The target was a cysteine desulfurase from Lactobacillales: MAFTQTATLKNSNHVYRVSPTVKGYTLRDNGFVETKAGNFQLIRSLDDLVVGHRGLKLKVSVDKAMKQLKISTTTKDGLQTVQLYGNEKNAYAIEKLEFILEGLVERGVLEEV

The starting antibody Fv, numbered sequentially along each chain, was: VH: QVQLQESGPGLVKPSETLSLTCTVSGFSISGDAWHWVRQAPGKGLEWLGVIFDEELSYYNTPFTSRLTISVDTSKNQFSLKLSSVTAADTAVYYCARSNNRAFDHWGQGTLVTVSS VL: EIVLTQSPDFQSVTPKEKVTITCRASQSRIYGIHWYQQKPDQSPKLLIKHGTTLESGIPSRFSGSGSGTDFTLTINSLEAEDAATYYCQQTITANDTFGQGTKLEIK

Folding the sequences together gives this model.
Amino acid sequence: MAFTQTATLKNSNHVYRVSPTVKGYTLRDNGFVETKAGNFQLIRSLDDLVVGHRGLKLKVSVDKAMKQLKISTTTKDGLQTVQLYGNEKNAYAIEKLEFILEGLVERGVLEEV
Amino acid sequence: QVQLQESGPGLVKPSETLSLTCTVSGFSISGDAWHWVRQAPGKGLEWLGVIFDEELSYYNTPFTSRLTISVDTSKNQFSLKLSSVTAADTAVYYCARSNNRAFDHWGQGTLVTVSS
Amino acid sequence: EIVLTQSPDFQSVTPKEKVTITCRASQSRIYGIHWYQQKPDQSPKLLIKHGTTLESGIPSRFSGSGSGTDFTLTINSLEAEDAATYYCQQTITANDTFGQGTKLEIK
Repeated sequence: MAFTQTATLKNSNHVYRVSPTVKGYTLRDNGFVETKAGNFQLIRSLDDLVVGHRGLKLKVSVDKAMKQLKISTTTKDGLQTVQLYGNEKNAYAIEKLEFILEGLVERGVLEEV
Repeated sequence: QVQLQESGPGLVKPSETLSLTCTVSGFSISGDAWHWVRQAPGKGLEWLGVIFDEELSYYNTPFTSRLTISVDTSKNQFSLKLSSVTAADTAVYYCARSNNRAFDHWGQGTLVTVSS
Repeated sequence: EIVLTQSPDFQSVTPKEKVTITCRASQSRIYGIHWYQQKPDQSPKLLIKHGTTLESGIPSRFSGSGSGTDFTLTINSLEAEDAATYYCQQTITANDTFGQGTKLEIK
């Protein structure tokens, strides 16, 4: 998946971009880790507290220039994209994901378009 | 059936900490989002915050400095602590479960009065 | 901050008539609206979720509609038991918010 100026998950009504005022320290303060390529990546578990869930993860990547992003939801190993929206079995993961993304908006990492 | 029951002191002195527990029965607390909502006498509903797990919670903006929500999965409970209370914090406090952000289950509510 | 404004604040109603309650959001970027009924000294009860979806066990005389900033709860043939306060709720931000409420009383 390529970096873009805006990102949305399939079948989601929410569209995000990198905040135009974001700084590198803002990303680090919010749990982003710098990759070897100089990009920034946040990975968060979307599982509940029950052992044996699917191992779903939210992945947010911000490019080196802090202008472009990727947002995806994946399997535990990060190798396959999972479509969350449109399946009621994913209600917990979706709600958790939305609160995580909205928290990034409140802290000046992302903006909702 | 999922049932929620609030418990805690009904009277709290000003400047002290309001502490409530919601006990969940008929369902495991894991796998849902759990909320606190309050209602001052004669007023509307006010959302306080949500907890998903021990590491993820969100609080309504006016409460971020005073409110802590926690979960104890071994007791199937989640809790509210609101510090530095005043008379403005007198309300009926509800716990609630959400499914896809809709509050589909509510406790019966408990009145907490803040008074000397 | 998204403010939800309900109209009317209060309405005296006659059984068997159609009742319409509105909820207006201050911004158009809301994910959805939920509607709750609260009878005196009772907990709120979910009626409609995501604008139009009737919760299980809720009578079909209740319906929800609307989009953008304007949403409506309709009771198509009011019954005496429907006397209550009704709240809308929005969910698009990390801060859930409720409308101020609409109280229905029987004439």

All structures and effects on binding were predicted computationally, and none was measured.

Design 1 combined heavy Gly31Leu and Phe52Asn, and it ranked far lower than the starting antibody, the initial reference. Heavy Phe52 had rested against target Tyr92, Glu95, Lys96 and Phe99, with a backbone hydrogen bond to Tyr92, while heavy Gly31 had only grazed target Asp48 and Tyr92. The variant could not be placed reliably on the target, and either the lost ring or the added bulk could have been responsible.

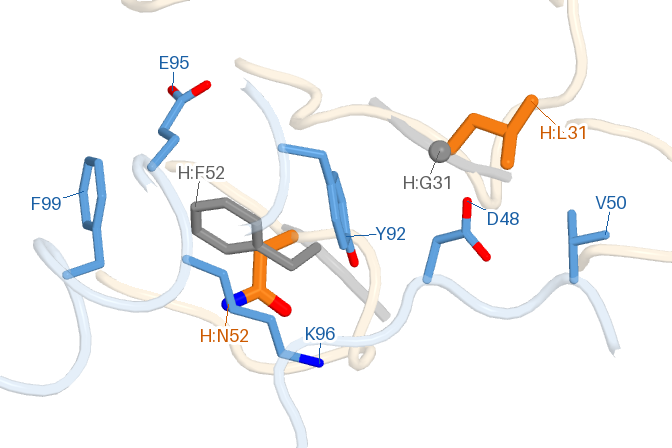
Heavy Gly31Leu and Phe52Asn are overlaid on the reference pose, with old side chains in gray, new ones in orange and target residues, including Asp48, Tyr92 and Phe99, in blue. These views use one predicted model apiece and draw its polar contacts as dashes; only those that persist from model to model count as bonds in the text.

With heavy Val50Tyr and Asn100Arg in design 2, predicted affinity fell sharply. Heavy Val50 had packed against target Phe99, and heavy Asn100 had lain at the fringe of target Ala91 and Glu95. No dependable pose emerged. Tyrosine may have crowded target Phe99, but the effects of the two edits could not be separated.

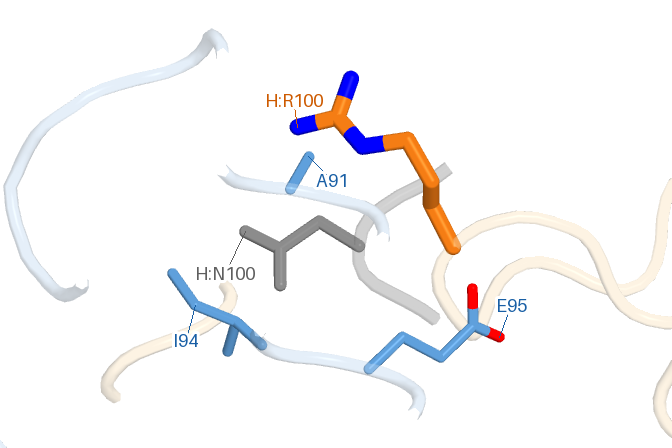
Heavy Asn100Arg is shown with target Ala91, Ile94 and Glu95.

Design 3, heavy Ser30Leu, ranked about level with the reference. Serine had touched target Leu49, and leucine reached Val50 as well. Elsewhere, heavy Arg101 gained a salt bridge to target Glu102, while light Arg29 lost one to target Glu112 and heavy Tyr58 lost its hydrogen bonds, so gains and losses may have cancelled.

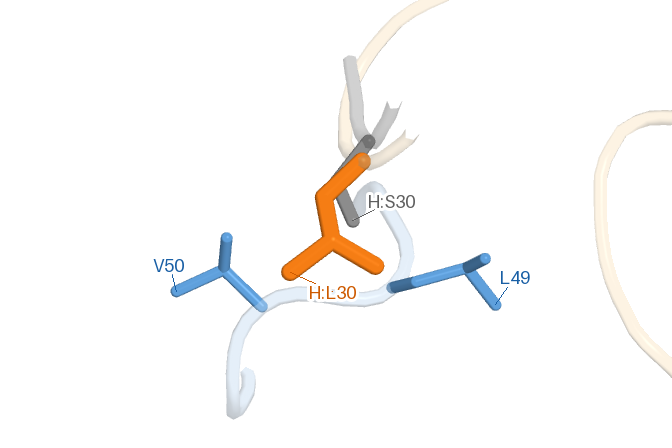
Heavy Ser30Leu is shown beside target Leu49 and Val50.

Heavy Tyr58Phe and Asn99Glu, paired in design 4, left predicted affinity essentially unchanged. The tyrosine had hydrogen-bonded to the backbone of target Phe99 and Ile100; phenylalanine, lacking the hydroxyl, packed against both residues. Heavy position 99 stayed marginal, though it now placed an acid near target Glu95. Neither edit was adopted from this design.

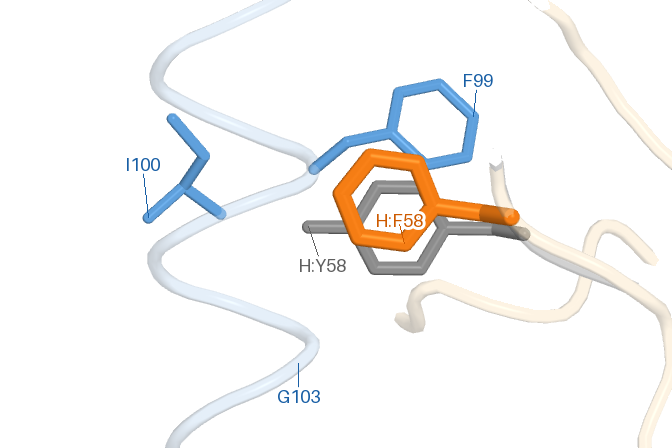
Heavy Tyr58Phe is shown with target Phe99, Ile100 and Gly103.

Design 5 carried heavy Phe52Gln alone, and the modelled interaction became much weaker. No reliable pose was found. A flexible polar amide probably could not replace the broad ring that had lain against target Tyr92, Glu95, Lys96 and Phe99.

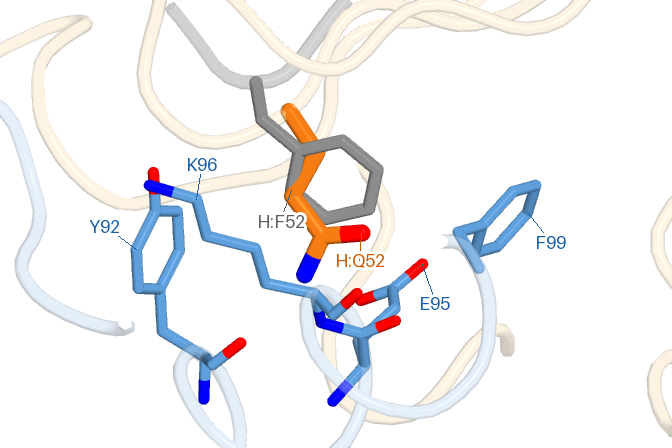
Heavy Phe52Gln is overlaid on the reference pose beside target Tyr92, Glu95, Lys96 and Phe99.

Heavy Gly31Phe, the only edit in design 6, ranked far lower. Glycine's slight contact with target Asp48 and Tyr92 gave way to an uncertain placement of the antibody. As was also possible with leucine, this point in CDR-H1 may have lacked room for a large side chain or needed glycine's backbone flexibility.

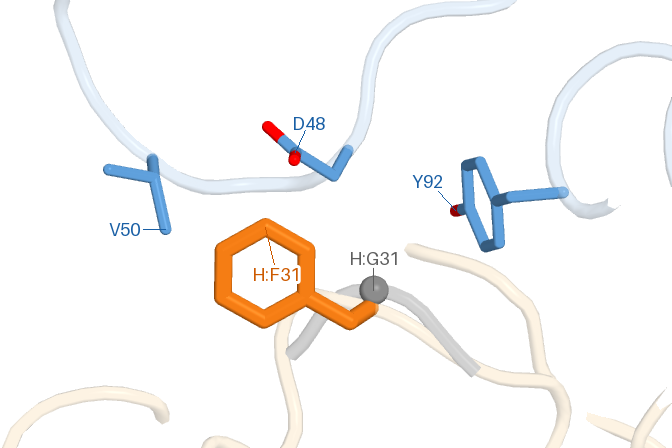
Heavy Gly31Phe is shown near target Asp48, Val50 and Tyr92.

Design 7 introduced heavy Phe52Val, and predicted affinity fell steeply. The complex again had no trustworthy pose. Valine is hydrophobic but short, which suggested that spanning the target helix from Tyr92 to Phe99 took size and shape as well as nonpolar character.

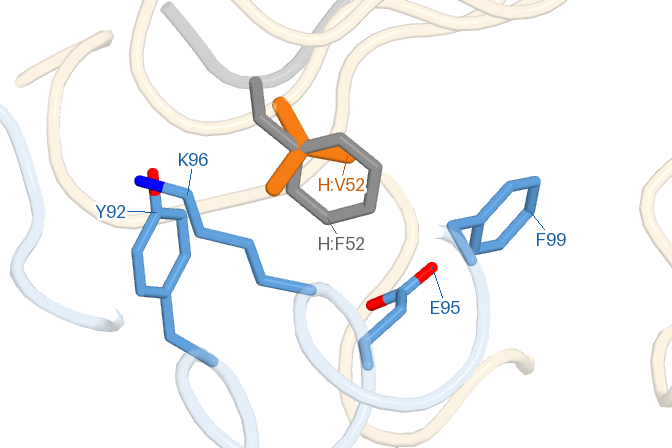
Heavy Phe52Val is overlaid on the reference pose beside target Tyr92, Glu95, Lys96 and Phe99.

In design 8, heavy Phe52Leu and Arg101Ile greatly weakened the modelled interaction. Heavy Arg101 had lain against target Glu95 and Phe99 and formed a salt bridge with Glu98. Both that charge and the ring at heavy position 52 were removed, and the variant could not be positioned with confidence, so the cost of each edit remained unknown.

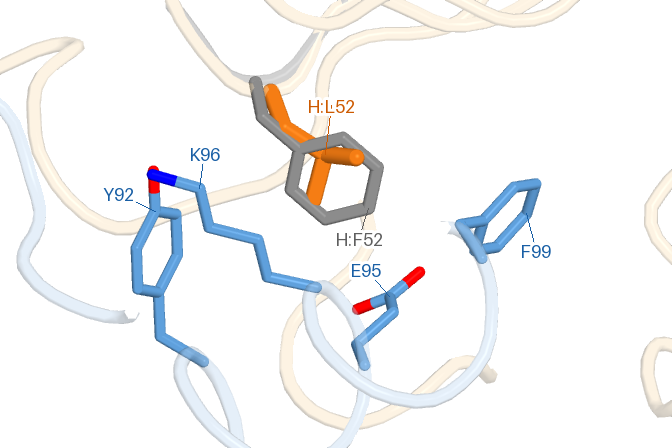
Heavy Phe52Leu is overlaid on the reference pose beside target Tyr92, Glu95, Lys96 and Phe99.

Design 9, heavy Asp32Asn, ranked far higher and became the reference. Both side chains only brushed target Tyr92, while heavy Ser30 lost its packing against target Leu49 and light Arg29 its salt bridge to target Glu112. The contacts therefore did not explain the gain. Removing a negative charge may have eased repulsion from a target surface bearing Asp48 and Glu95.

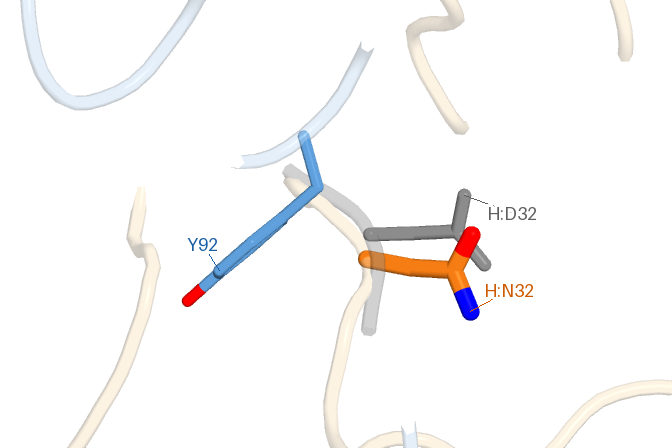
Heavy Asp32Asn is shown beside target Tyr92.

Light Ala94Pro and Asn95Pro made little difference to predicted affinity in design 10 and were not kept. Light Pro94 retained alanine's contact with target Phe99 and added Glu102, whereas light Pro95 gave up asparagine's hydrogen bond to target Glu106. The pose shifted, apparently trading polar contacts for packing.

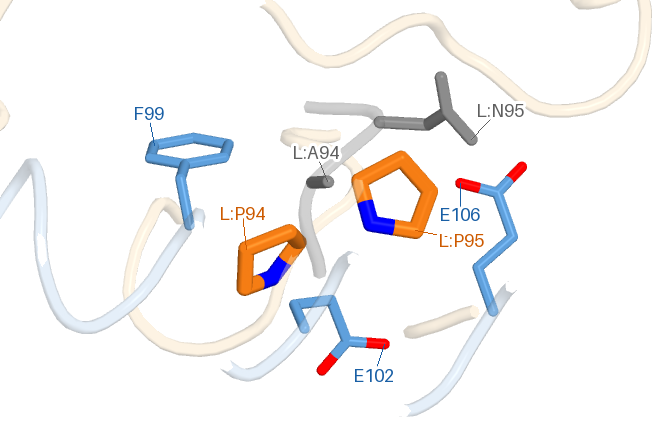
Light Ala94Pro and Asn95Pro are shown with target Phe99, Glu102 and Glu106.

The modelled interaction became far weaker with heavy Asp53Arg in design 11. Aspartate had formed a salt bridge with target Lys96; arginine leaned on target Val50 instead, and heavy Phe52 lost its backbone hydrogen bond to target Tyr92. Heavy Glu54 took over pairing with the lysine, but this seemed a poor substitute for the original arrangement.

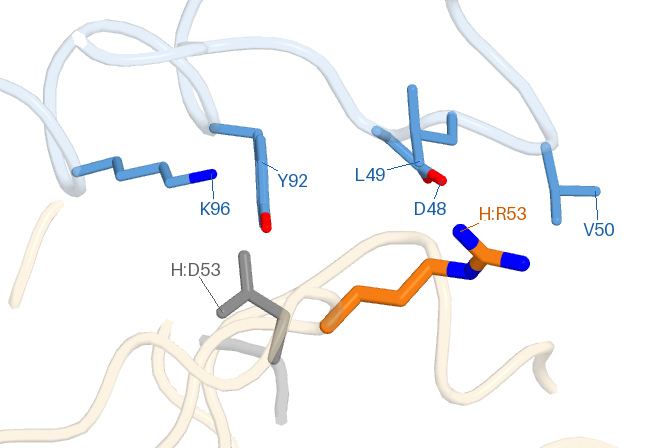
Heavy Asp53Arg is shown with target Asp48, Leu49, Val50, Tyr92 and Lys96.

Design 12 joined heavy Arg101Gly with light Ile92Phe and ranked much lower. The arginine had bridged to target Glu98 and Glu102 and packed against Glu95 and Phe99; glycine scarcely reached Glu95, and the pose moved. Light position 92 made only faint contact before and after. Loss of the arginine was the likelier cause, although it was not tested alone.

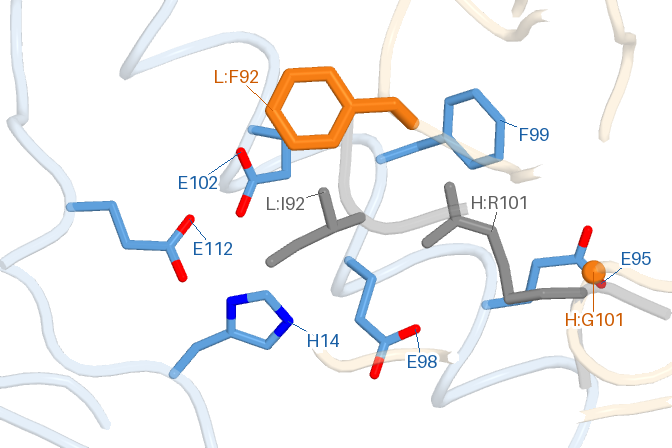
Heavy Arg101Gly and light Ile92Phe are shown with target His14, Glu95, Glu98, Phe99, Glu102 and Glu112.

Predicted affinity fell with heavy Asn100Asp in design 13. Asparagine had skimmed target Ala91, Ile94 and Glu95, and aspartate kept only the slight contact with Glu95. Since the two side chains are similar in size, repulsion from that glutamate was a plausible cause.

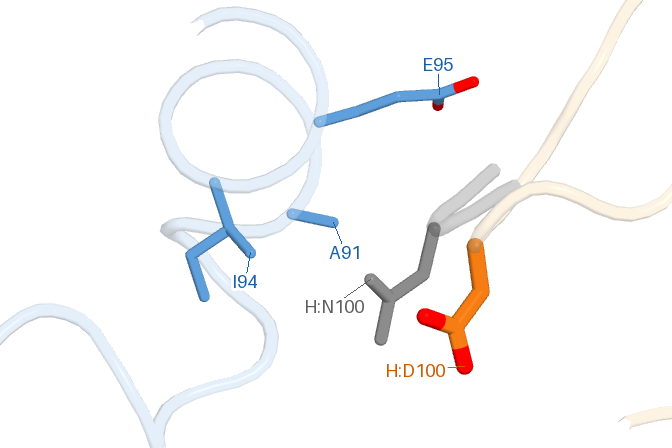
Heavy Asn100Asp is shown near target Ala91, Ile94 and Glu95.

Design 14 made heavy Tyr58Phe on its own, and the modelled interaction grew stronger, making it the reference. The ring lost a hydrogen bond to the backbone of target Phe99 but packed against Ile100 as well as Phe99, and light Arg29 regained its salt bridge to target Glu112. A nonpolar ring seemed to suit this hydrophobic patch. In design 4, heavy Asn99Glu or the remaining heavy Asp32 may have masked the benefit.

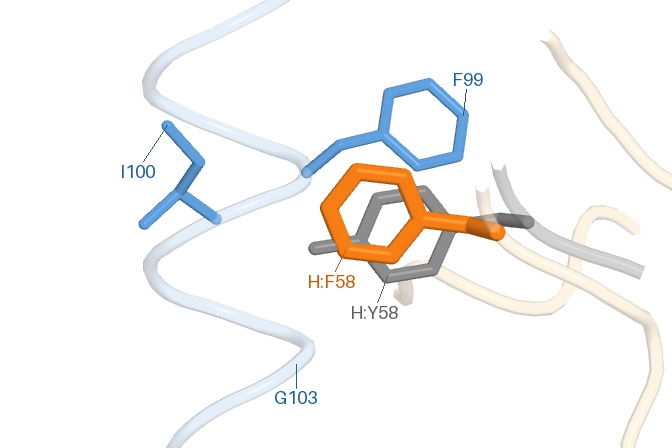
Heavy Tyr58Phe is shown beside target Phe99, Ile100 and Gly103.

Design 15 combined heavy Asn100Arg and light Ile92Phe; predicted affinity rose, and both edits entered the reference. Where asparagine had made only glancing contact, heavy Arg100 lay against target Ala91 and Ile94 and formed a backbone hydrogen bond to Glu95, as heavy Arg101 now did too. Light Phe92 settled against target His14 and Glu112, more fully engaged than isoleucine had been, while light Arg29 lost its hold on Glu112.

A long, positive side chain plausibly suited the acidic helix, but neither edit could be credited alone. Each had appeared in a much lower-ranked pair, which pointed toward heavy Val50Tyr and Arg101Gly as the damaging edits in designs 2 and 12.

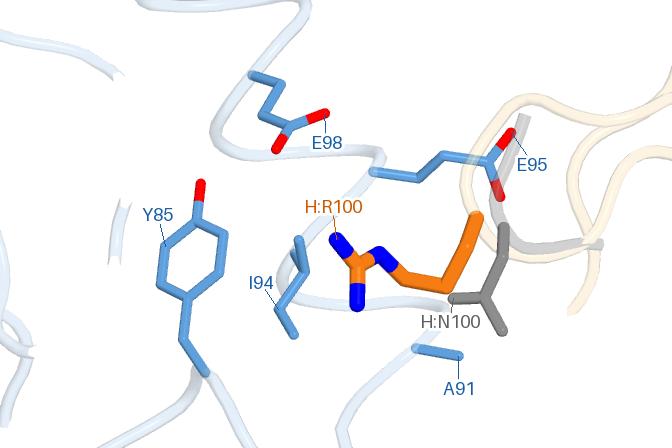
Heavy Asn100Arg is shown with target Tyr85, Ala91, Ile94, Glu95 and Glu98.

Light Asn95Gln left design 16 ranked about the same as the reference. Both amides only grazed target Glu106, and a new backbone hydrogen bond between light Ala94 and target Glu102 brought no evident advantage.

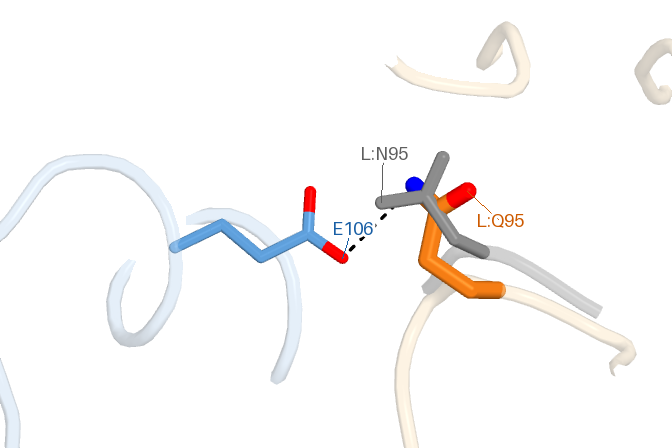
Light Asn95Gln is shown beside target Glu106.

With heavy Asn99Tyr in design 17, the modelled interaction held steady. Asparagine had hardly reached target Ala91 and Glu95, whereas tyrosine packed against target Glu88 and Ala91 and hydrogen-bonded to the side chain and backbone of Glu88. The cost of stripping water from these polar groups may have offset the added contacts.

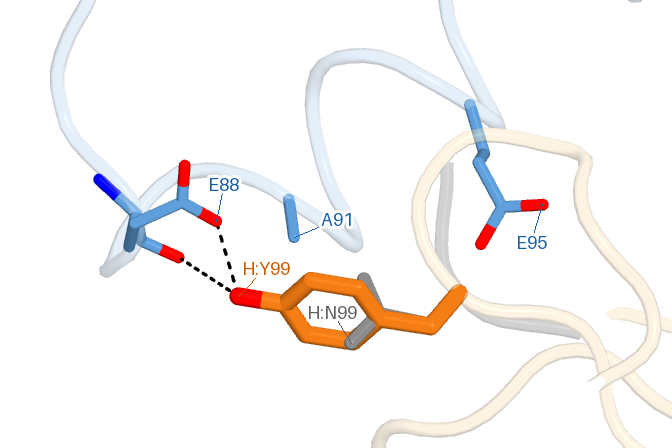
Heavy Asn99Tyr is shown with target Glu88, Ala91 and Glu95.

Design 18 carried heavy Ser30Tyr, and predicted affinity stayed about level. Tyrosine rested on target Leu49, replacing serine's faint contacts with Asp48, Val50 and Val51. Possibly offsetting this, heavy Glu55 lost its packing against that leucine, heavy Gly31 lost its backbone hydrogen bond to target Asp48, and heavy Asp53 came close to the same like-charged residue.

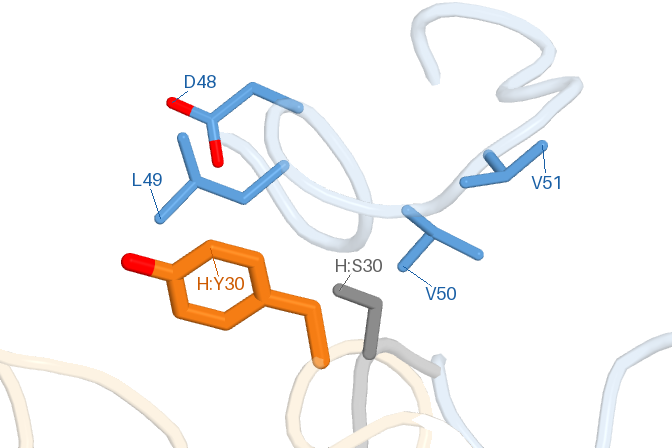
Heavy Ser30Tyr is shown near target Asp48, Leu49, Val50 and Val51.

Design 15 was the best overall and ranked far higher than the start, with a confidently predicted interface. It carried heavy Asp32Asn, Tyr58Phe and Asn100Arg together with light Ile92Phe: VH: QVQLQESGPGLVKPSETLSLTCTVSGFSISGNAWHWVRQAPGKGLEWLGVIFDEELSFYNTPFTSRLTISVDTSKNQFSLKLSSVTAADTAVYYCARSNRRAFDHWGQGTLVTVSS VL: EIVLTQSPDFQSVTPKEKVTITCRASQSRIYGIHWYQQKPDQSPKLLIKHGTTLESGIPSRFSGSGSGTDFTLTINSLEAEDAATYYCQQTFTANDTFGQGTKLEIK

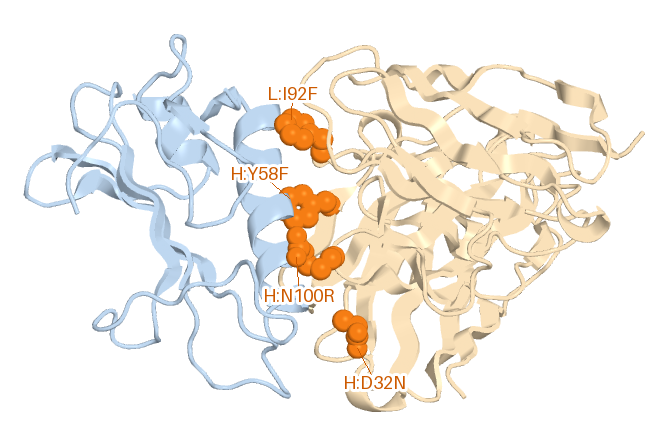
The whole final complex is shown with the target in pale blue, the antibody in pale orange and side chains that differ from the start as orange spheres.

The predictions favored a binder that covered the target helix around Phe99 with nonpolar side chains and complemented the surrounding charges. Heavy Phe52 and Phe58 supplied aromatic packing, supported by heavy Trp47 and Val50 and light Ala94. Charge matching called for an acid at heavy 53 opposite target Lys96, arginine at heavy 101 opposite target Glu98, and neutral asparagine at heavy 32. Heavy Arg100 and light Phe92 were favored as a pair, extending contact to target Ala91, Ile94, His14 and Glu112.

The predictions disfavored smaller or polar replacements for heavy Phe52, bulk at heavy 31, acids at heavy 32 or 100, and charge reversal at heavy 53. Enlarging heavy Val50 or removing heavy Arg101 also appeared costly, though only in paired edits. The substitutions tried at heavy 30 and 99 and light 94 and 95 left predicted affinity about the same, even when they added contacts.